# A minibinder on the exposed strand of a dienelactone hydrolase domain

The binder covered an exposed β-strand of its target, a dienelactone hydrolase domain-containing protein from a flowering plant, along with the helices and aromatic-rich loops beside it.

Target sequence: MLRSFLASQEPTVELHILNFIETFDAYVVGKEDAPGIVVLQEWWGVDFEIKNHAVKISQLGPGFKALIPDLYRGKVGLDVAEAQHLMDGLDWQGAVKDIRASANWLKANGSKKVWLFVYLLD

Starting binder, 67 residues: MEDIVEKKFEVNGITVREIRFGDRIIFLIDLDDLDDEEALKKLAEFIKDTFFSQFKLIRFEAKEEER

Predicted structure:
Amino acid sequence: MLRSFLASQEPTVELHILNFIETFDAYVVGKEDAPGIVVLQEWWGVDFEIKNHAVKISQLGPGFKALIPDLYRGKVGLDVAEAQHLMDGLDWQGAVKDIRASANWLKANGSKKVWLFVYLLD
Amino acid sequence: MEDIVEKKFEVNGITVREIRFGDRIIFLIDLDDLDDEEALKKLAEFIKDTFFSQFKLIRFEAKEEER
Repeated sequence: MLRSFLASQEPTVELHILNFIETFDAYVVGKEDAPGIVVLQEWWGVDFEIKNHAVKISQLGPGFKALIPDLYRGKVGLDVAEAQHLMDGLDWQGAVKDIRASANWLKANGSKKVWLFVYLLD
Repeated sequence: MEDIVEKKFEVNGITVREIRFGDRIIFLIDLDDLDDEEALKKLAEFIKDTFFSQFKLIRFEAKEEER
């Protein structure tokens, strides 16, 4: 069971991207020249689940190059209170600059078209 | 087979596709032209409202359960 799960997950590659002011970590998976998708983390931060979603997104249709900017700079909320605290402290203008830098990185590194992916449970 | 419903709209010149299937919503937001600072500001507001709205619902449900 765990062996099957691990075998099905392609590792993401860690990047360091400059958003004009600072470098931040990002995680990328997918074919070098595929269209790009910037994957928005959930309020938990960049955890195993969102990386797994990025791998699945990268495998859709003809393939995508999925990139997750680490909006919380390595922090992850492990319960609702921690997640709320991290989300409340997030500078959303800064987060959009991270997203722009991520899109620009993808365009400079093989992606002719880039989208932002936001996933919600209704 | 799940029904897939797609809508397309703009947020201050930025194209957004909303895709619904089952209990899930995906926004695909076109990032090809991000040089306009006003568009970036409106995108930030859209993301905050969308992202924040999801977590408001989760908190409401958790509070109801714990009463």

The binder's third strand paired with target V114 to L120, while its helix lay across target V96, W92, M87 and W43. All structures and binding outcomes here were computed, and none was measured. Each variant was made from the best design so far, called the template.

## The helix end and the paired strand

As a result of L57M, predicted affinity did not change. Neither leucine nor methionine kept a steady contact from this spot late in the helix, so the swap had little to act on.

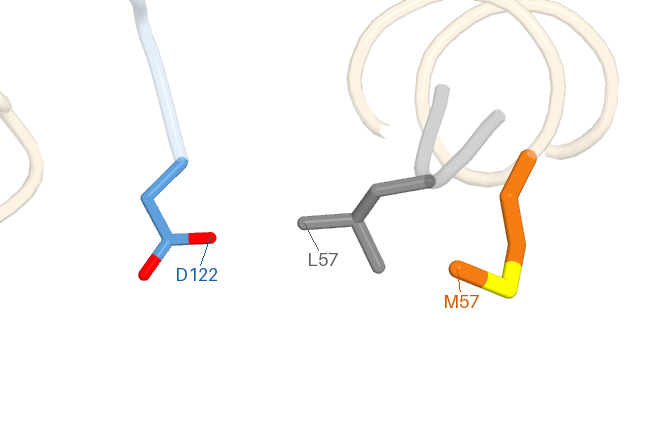
L57M near target D122, with the old side chain gray, the new one orange and target residues blue. In every panel, a dashed line is a polar contact in that particular model; a bond that most other predictions lack is treated as absent in the text.

The D30N variant and the template were predicted to bind about equally. The aspartate, at the end of the paired strand, had formed a salt bridge with target K113, whereas asparagine only grazed target V114 and W115. That charge pair appeared dispensable.

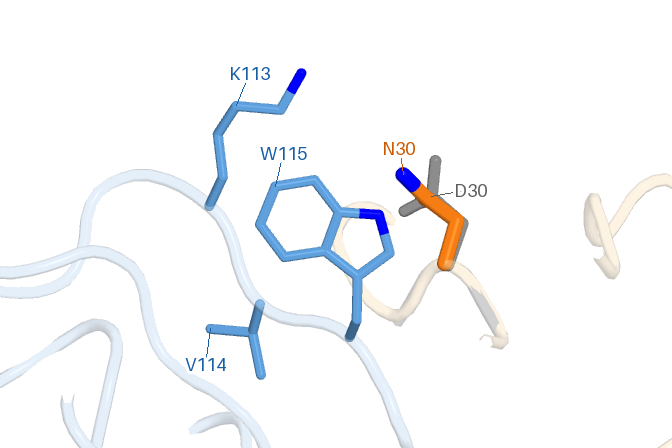
D30N with target K113, V114 and W115.

With F55M and L57V applied together, predicted binding stayed flat. Methionine kept the phenylalanine's contacts with target W43 and M87 but lost E42, and valine just brushed target L121. An aromatic ring did not seem essential at helix position 55.

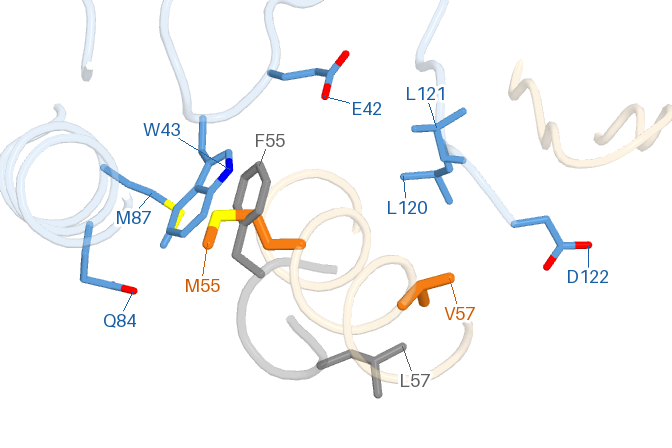
F55M and L57V among target residues including E42, W43, M87 and L121.

For F27Y with F55K, predicted binding improved, and this variant became the template. Tyrosine kept the backbone hydrogen bond to target V118 and the contacts with V118 and L120. Lysine gave up target E42 and M87, but still lay against W43 and hydrogen-bonded to Q84, as suits a long chain with a polar tip. Binder L43, A44 and I47 also gained helix contacts. Neither swap was tested alone, so the credit could not be divided.

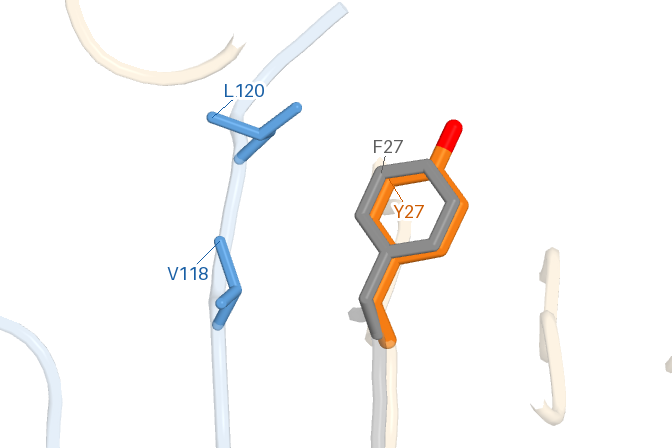
F27Y with target V118 and L120.

## Charges at either end of the strand pair

The consequence of R20H was weaker predicted binding. From the binder's second strand, arginine had formed a salt bridge with target D122. Histidine, shorter and mostly uncharged, made no lasting contact, which suggested that reach and charge mattered here.

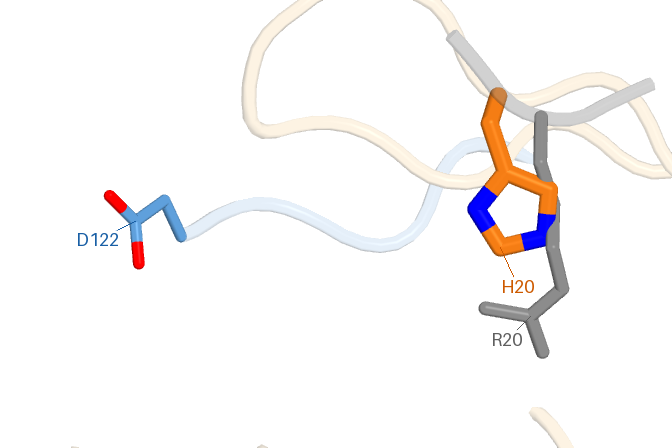
R20H with target D122.

After D30W, predicted affinity fell sharply. The aspartate had paired with target K113, but the tryptophan variant could not be placed reliably, so its contacts were unknown. Since asparagine had been tolerated, bulk was a likelier cause than lost charge.

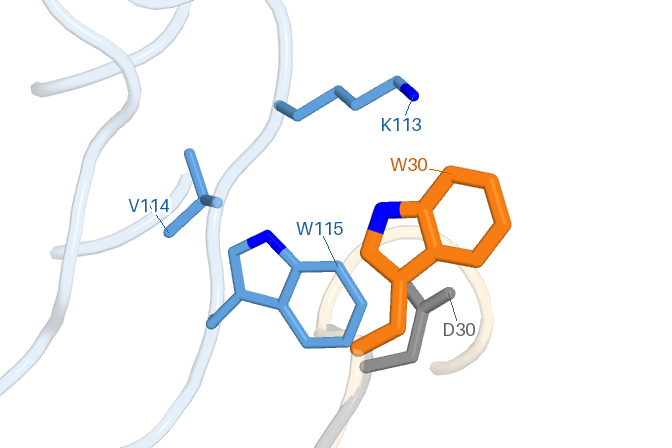
D30W with target K113, V114 and W115.

## The helix over target W92

Set against the template, the K48D variant was predicted to bind about the same. Lysine had rested on target W92, and aspartate kept that contact and added a hydrogen bond. The binder also shifted: its F21 met target L60, G61 and P62, while its D23 and R24 lost their hold on target D122 and Y119. These changes may have offset one another.

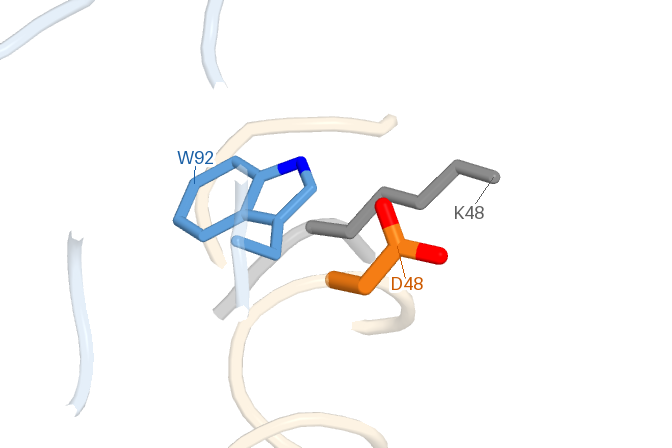
K48D with target W92.

When F51P was applied, predicted binding stayed level. The phenylalanine had nestled among target L40, Q41, E42, W43, Y72, M87, L90 and W92, and proline engaged none of them steadily. The binder shifted much as with K48D. The contacts did not explain why such a loss cost so little, especially as proline tends to disrupt helices.

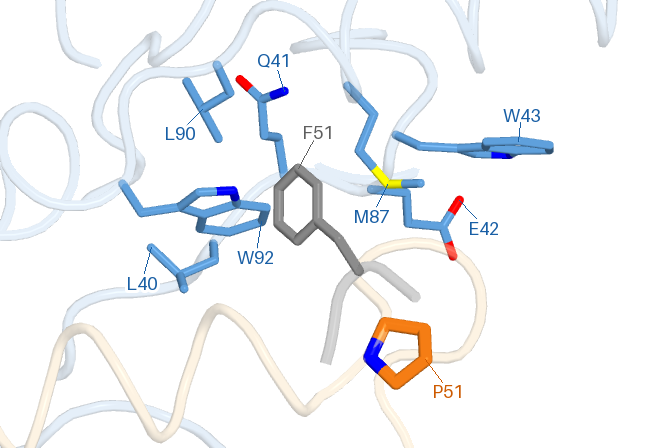
F51P among target residues including L40, W43, M87 and W92.

## Hydrophobic side chains along the strand

With I29M, predicted binding suffered. Methionine kept the backbone hydrogen bond and side-chain contact with target L116 and also reached V118, but binder L31, L43 and A44 lost contacts with target I99, V96 and W92. The compact, β-branched isoleucine probably let strand and helix sit together better.

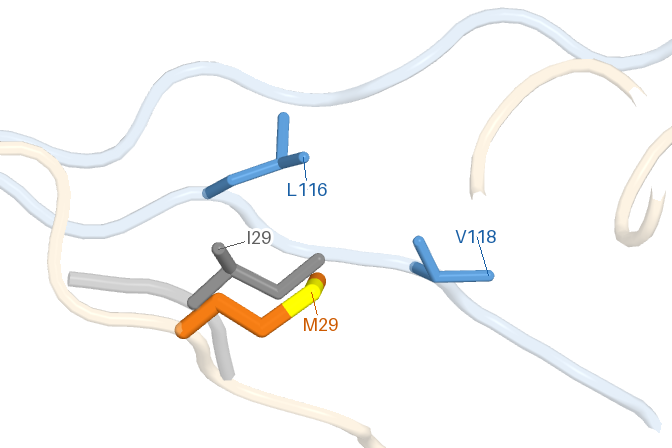
I29M with target L116 and V118.

The next swap, I25L, worsened predicted binding. The backbone hydrogen bond to target L120 survived, but the side chain moved from target D122 to L120, and binder I47, T50 and F51 each lost a contact. Branching at the β-carbon favors strands, which may explain the preference for isoleucine.

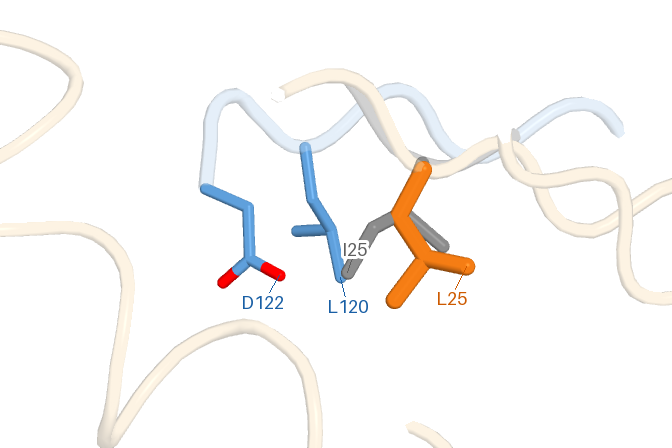
I25L with target L120 and D122.

L31F lowered predicted affinity. Just past the strand, leucine had fitted among target V38, I99, A103, V114, W115 and L116. Phenylalanine lost V38 and touched R100 instead, suggesting that the ring sat less deeply in a pocket sized for leucine.

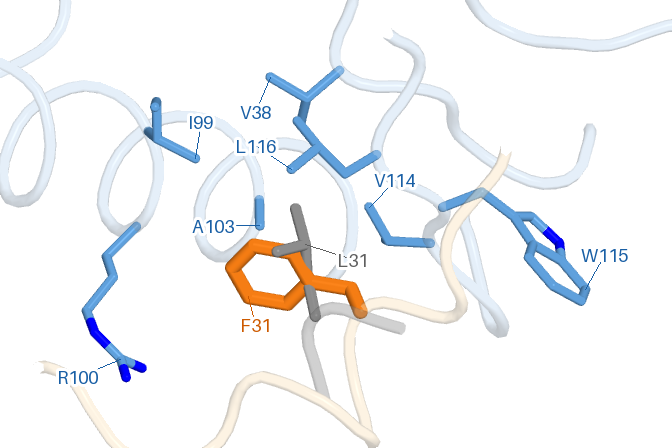
L31F among target residues including V38, I99, R100, A103 and L116.

## The helix near target V96 and R100

Compared with the template, the L40Q variant was predicted to bind more tightly, and it became the new template. Glutamine touched target V96 just as leucine had. Binder F21 gained target L60, G61 and P62, while binder D23 and R24 let go of target D122 and Y119. A polar side chain may suit this spot near the target's charged R100, but the contacts gave no clear explanation, since similar shifts had earlier brought no gain.

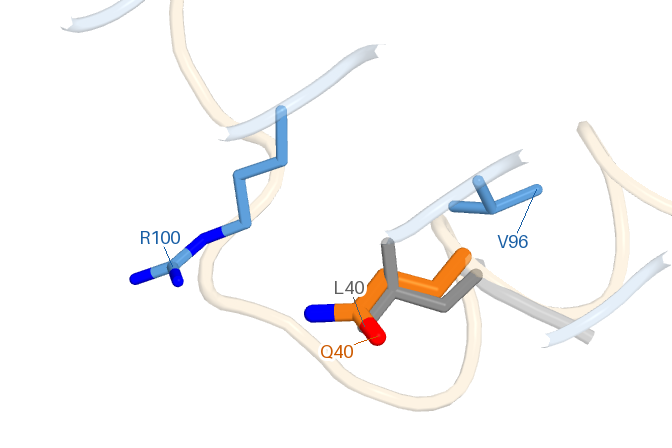
L40Q with target V96 and R100.

On applying Q40E, predicted binding stayed flat. Glutamate kept the contact with target V96 and formed a salt bridge with R100, while binder D35 lost its own bridge to that arginine. Although binder D30 and D32 also gained salt bridges, the change at R100 looked like a mere exchange of partners.

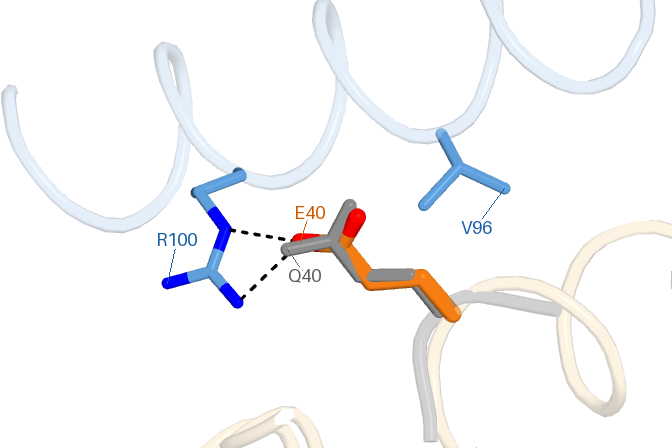
Q40E with target V96 and R100.

## The loops and the helix against target W43

In the case of D23R, predicted binding improved, and the variant took over as template. In the loop before the paired strand, aspartate had only skimmed target L121 and D122, whereas arginine made a backbone hydrogen bond with D122. Binder R20 regained its salt bridge to target D122, R24 its contact with Y119 and I25 its backbone bond to L120, while binder F21 left its patch. Replacing a negative charge near the target's acidic end plausibly helped the strands close up.

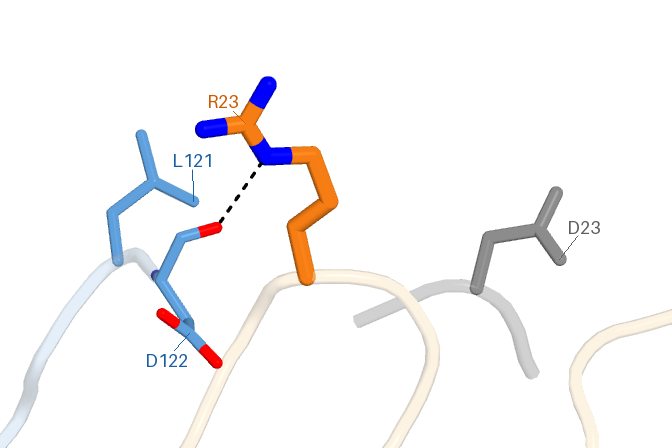
D23R with target L121 and D122, the old binder laid onto the new pose.

The effect of Q54M was weaker predicted binding. From the helix, glutamine had touched target E42 and W43 and hydrogen-bonded to the W43 backbone. Methionine kept only E42 and had no amide to offer, so the lost hydrogen bond was a likely cause.

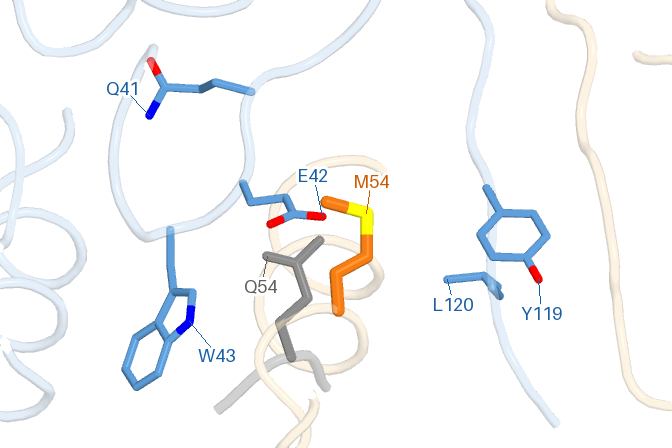
Q54M among target residues including Q41, E42 and W43.

As a result of K48R and Q54M together, predicted affinity decreased. Arginine lay against target W92 as lysine had, while methionine again lost target W43. Q54M alone had already been unfavorable, and K48R did not rescue it.

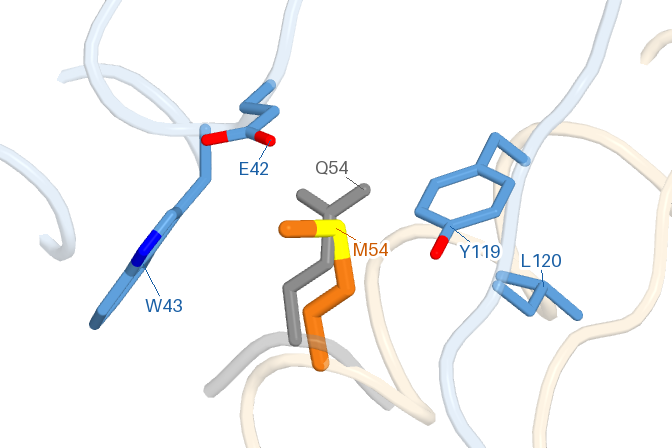
Q54M with target E42, W43, Y119 and L120.

The L34I variant and the template were predicted to bind alike. Both loop residues leaned against target R100 and hydrogen-bonded to it through their backbone, so the branching seemed unimportant.

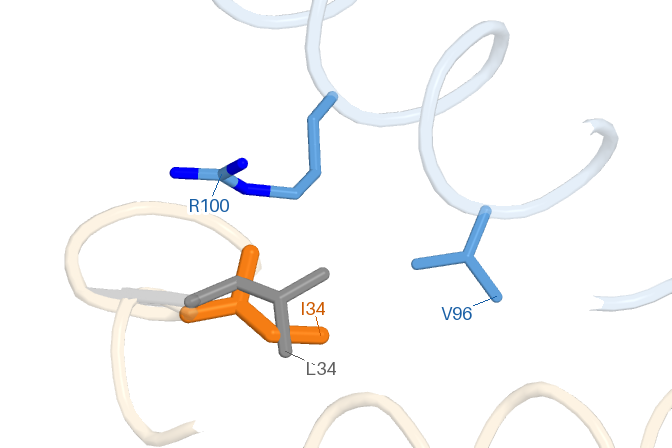
L34I with target V96 and R100.

## The interface as a whole

The best design carried D23R, F27Y, L40Q and F55K. It was predicted to bind far better than the start, with a confidently modelled interface.

Final binder: MEDIVEKKFEVNGITVREIRFGRRIIYLIDLDDLDDEEAQKKLAEFIKDTFFSQKKLIRFEAKEEER

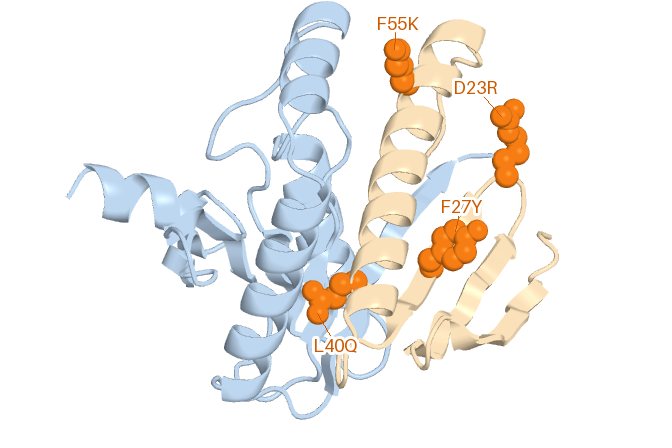
The final complex, with the target pale blue, the binder pale orange and side chains that differ from the start as orange spheres.

The predictions favored a binder strand paired with the target's edge, with isoleucine at binder positions 25 and 29 and leucine at 31 in the pocket by target V38. Near target D122 they favored arginine at binder 20 and 23. On the helix, they favored glutamine at 54 for the target W43 backbone, and glutamine or glutamate at 40 beside target V96 and R100. Lysine at 55 and tyrosine at 27 were supported only as a pair.

Binder positions 34, 48 and 57 tolerated the swaps tried, as did 51 despite its extensive contacts. The predictions argued against bulky rings at 30 and 31, histidine at 20, leucine at 25, and methionine at 29 or 54.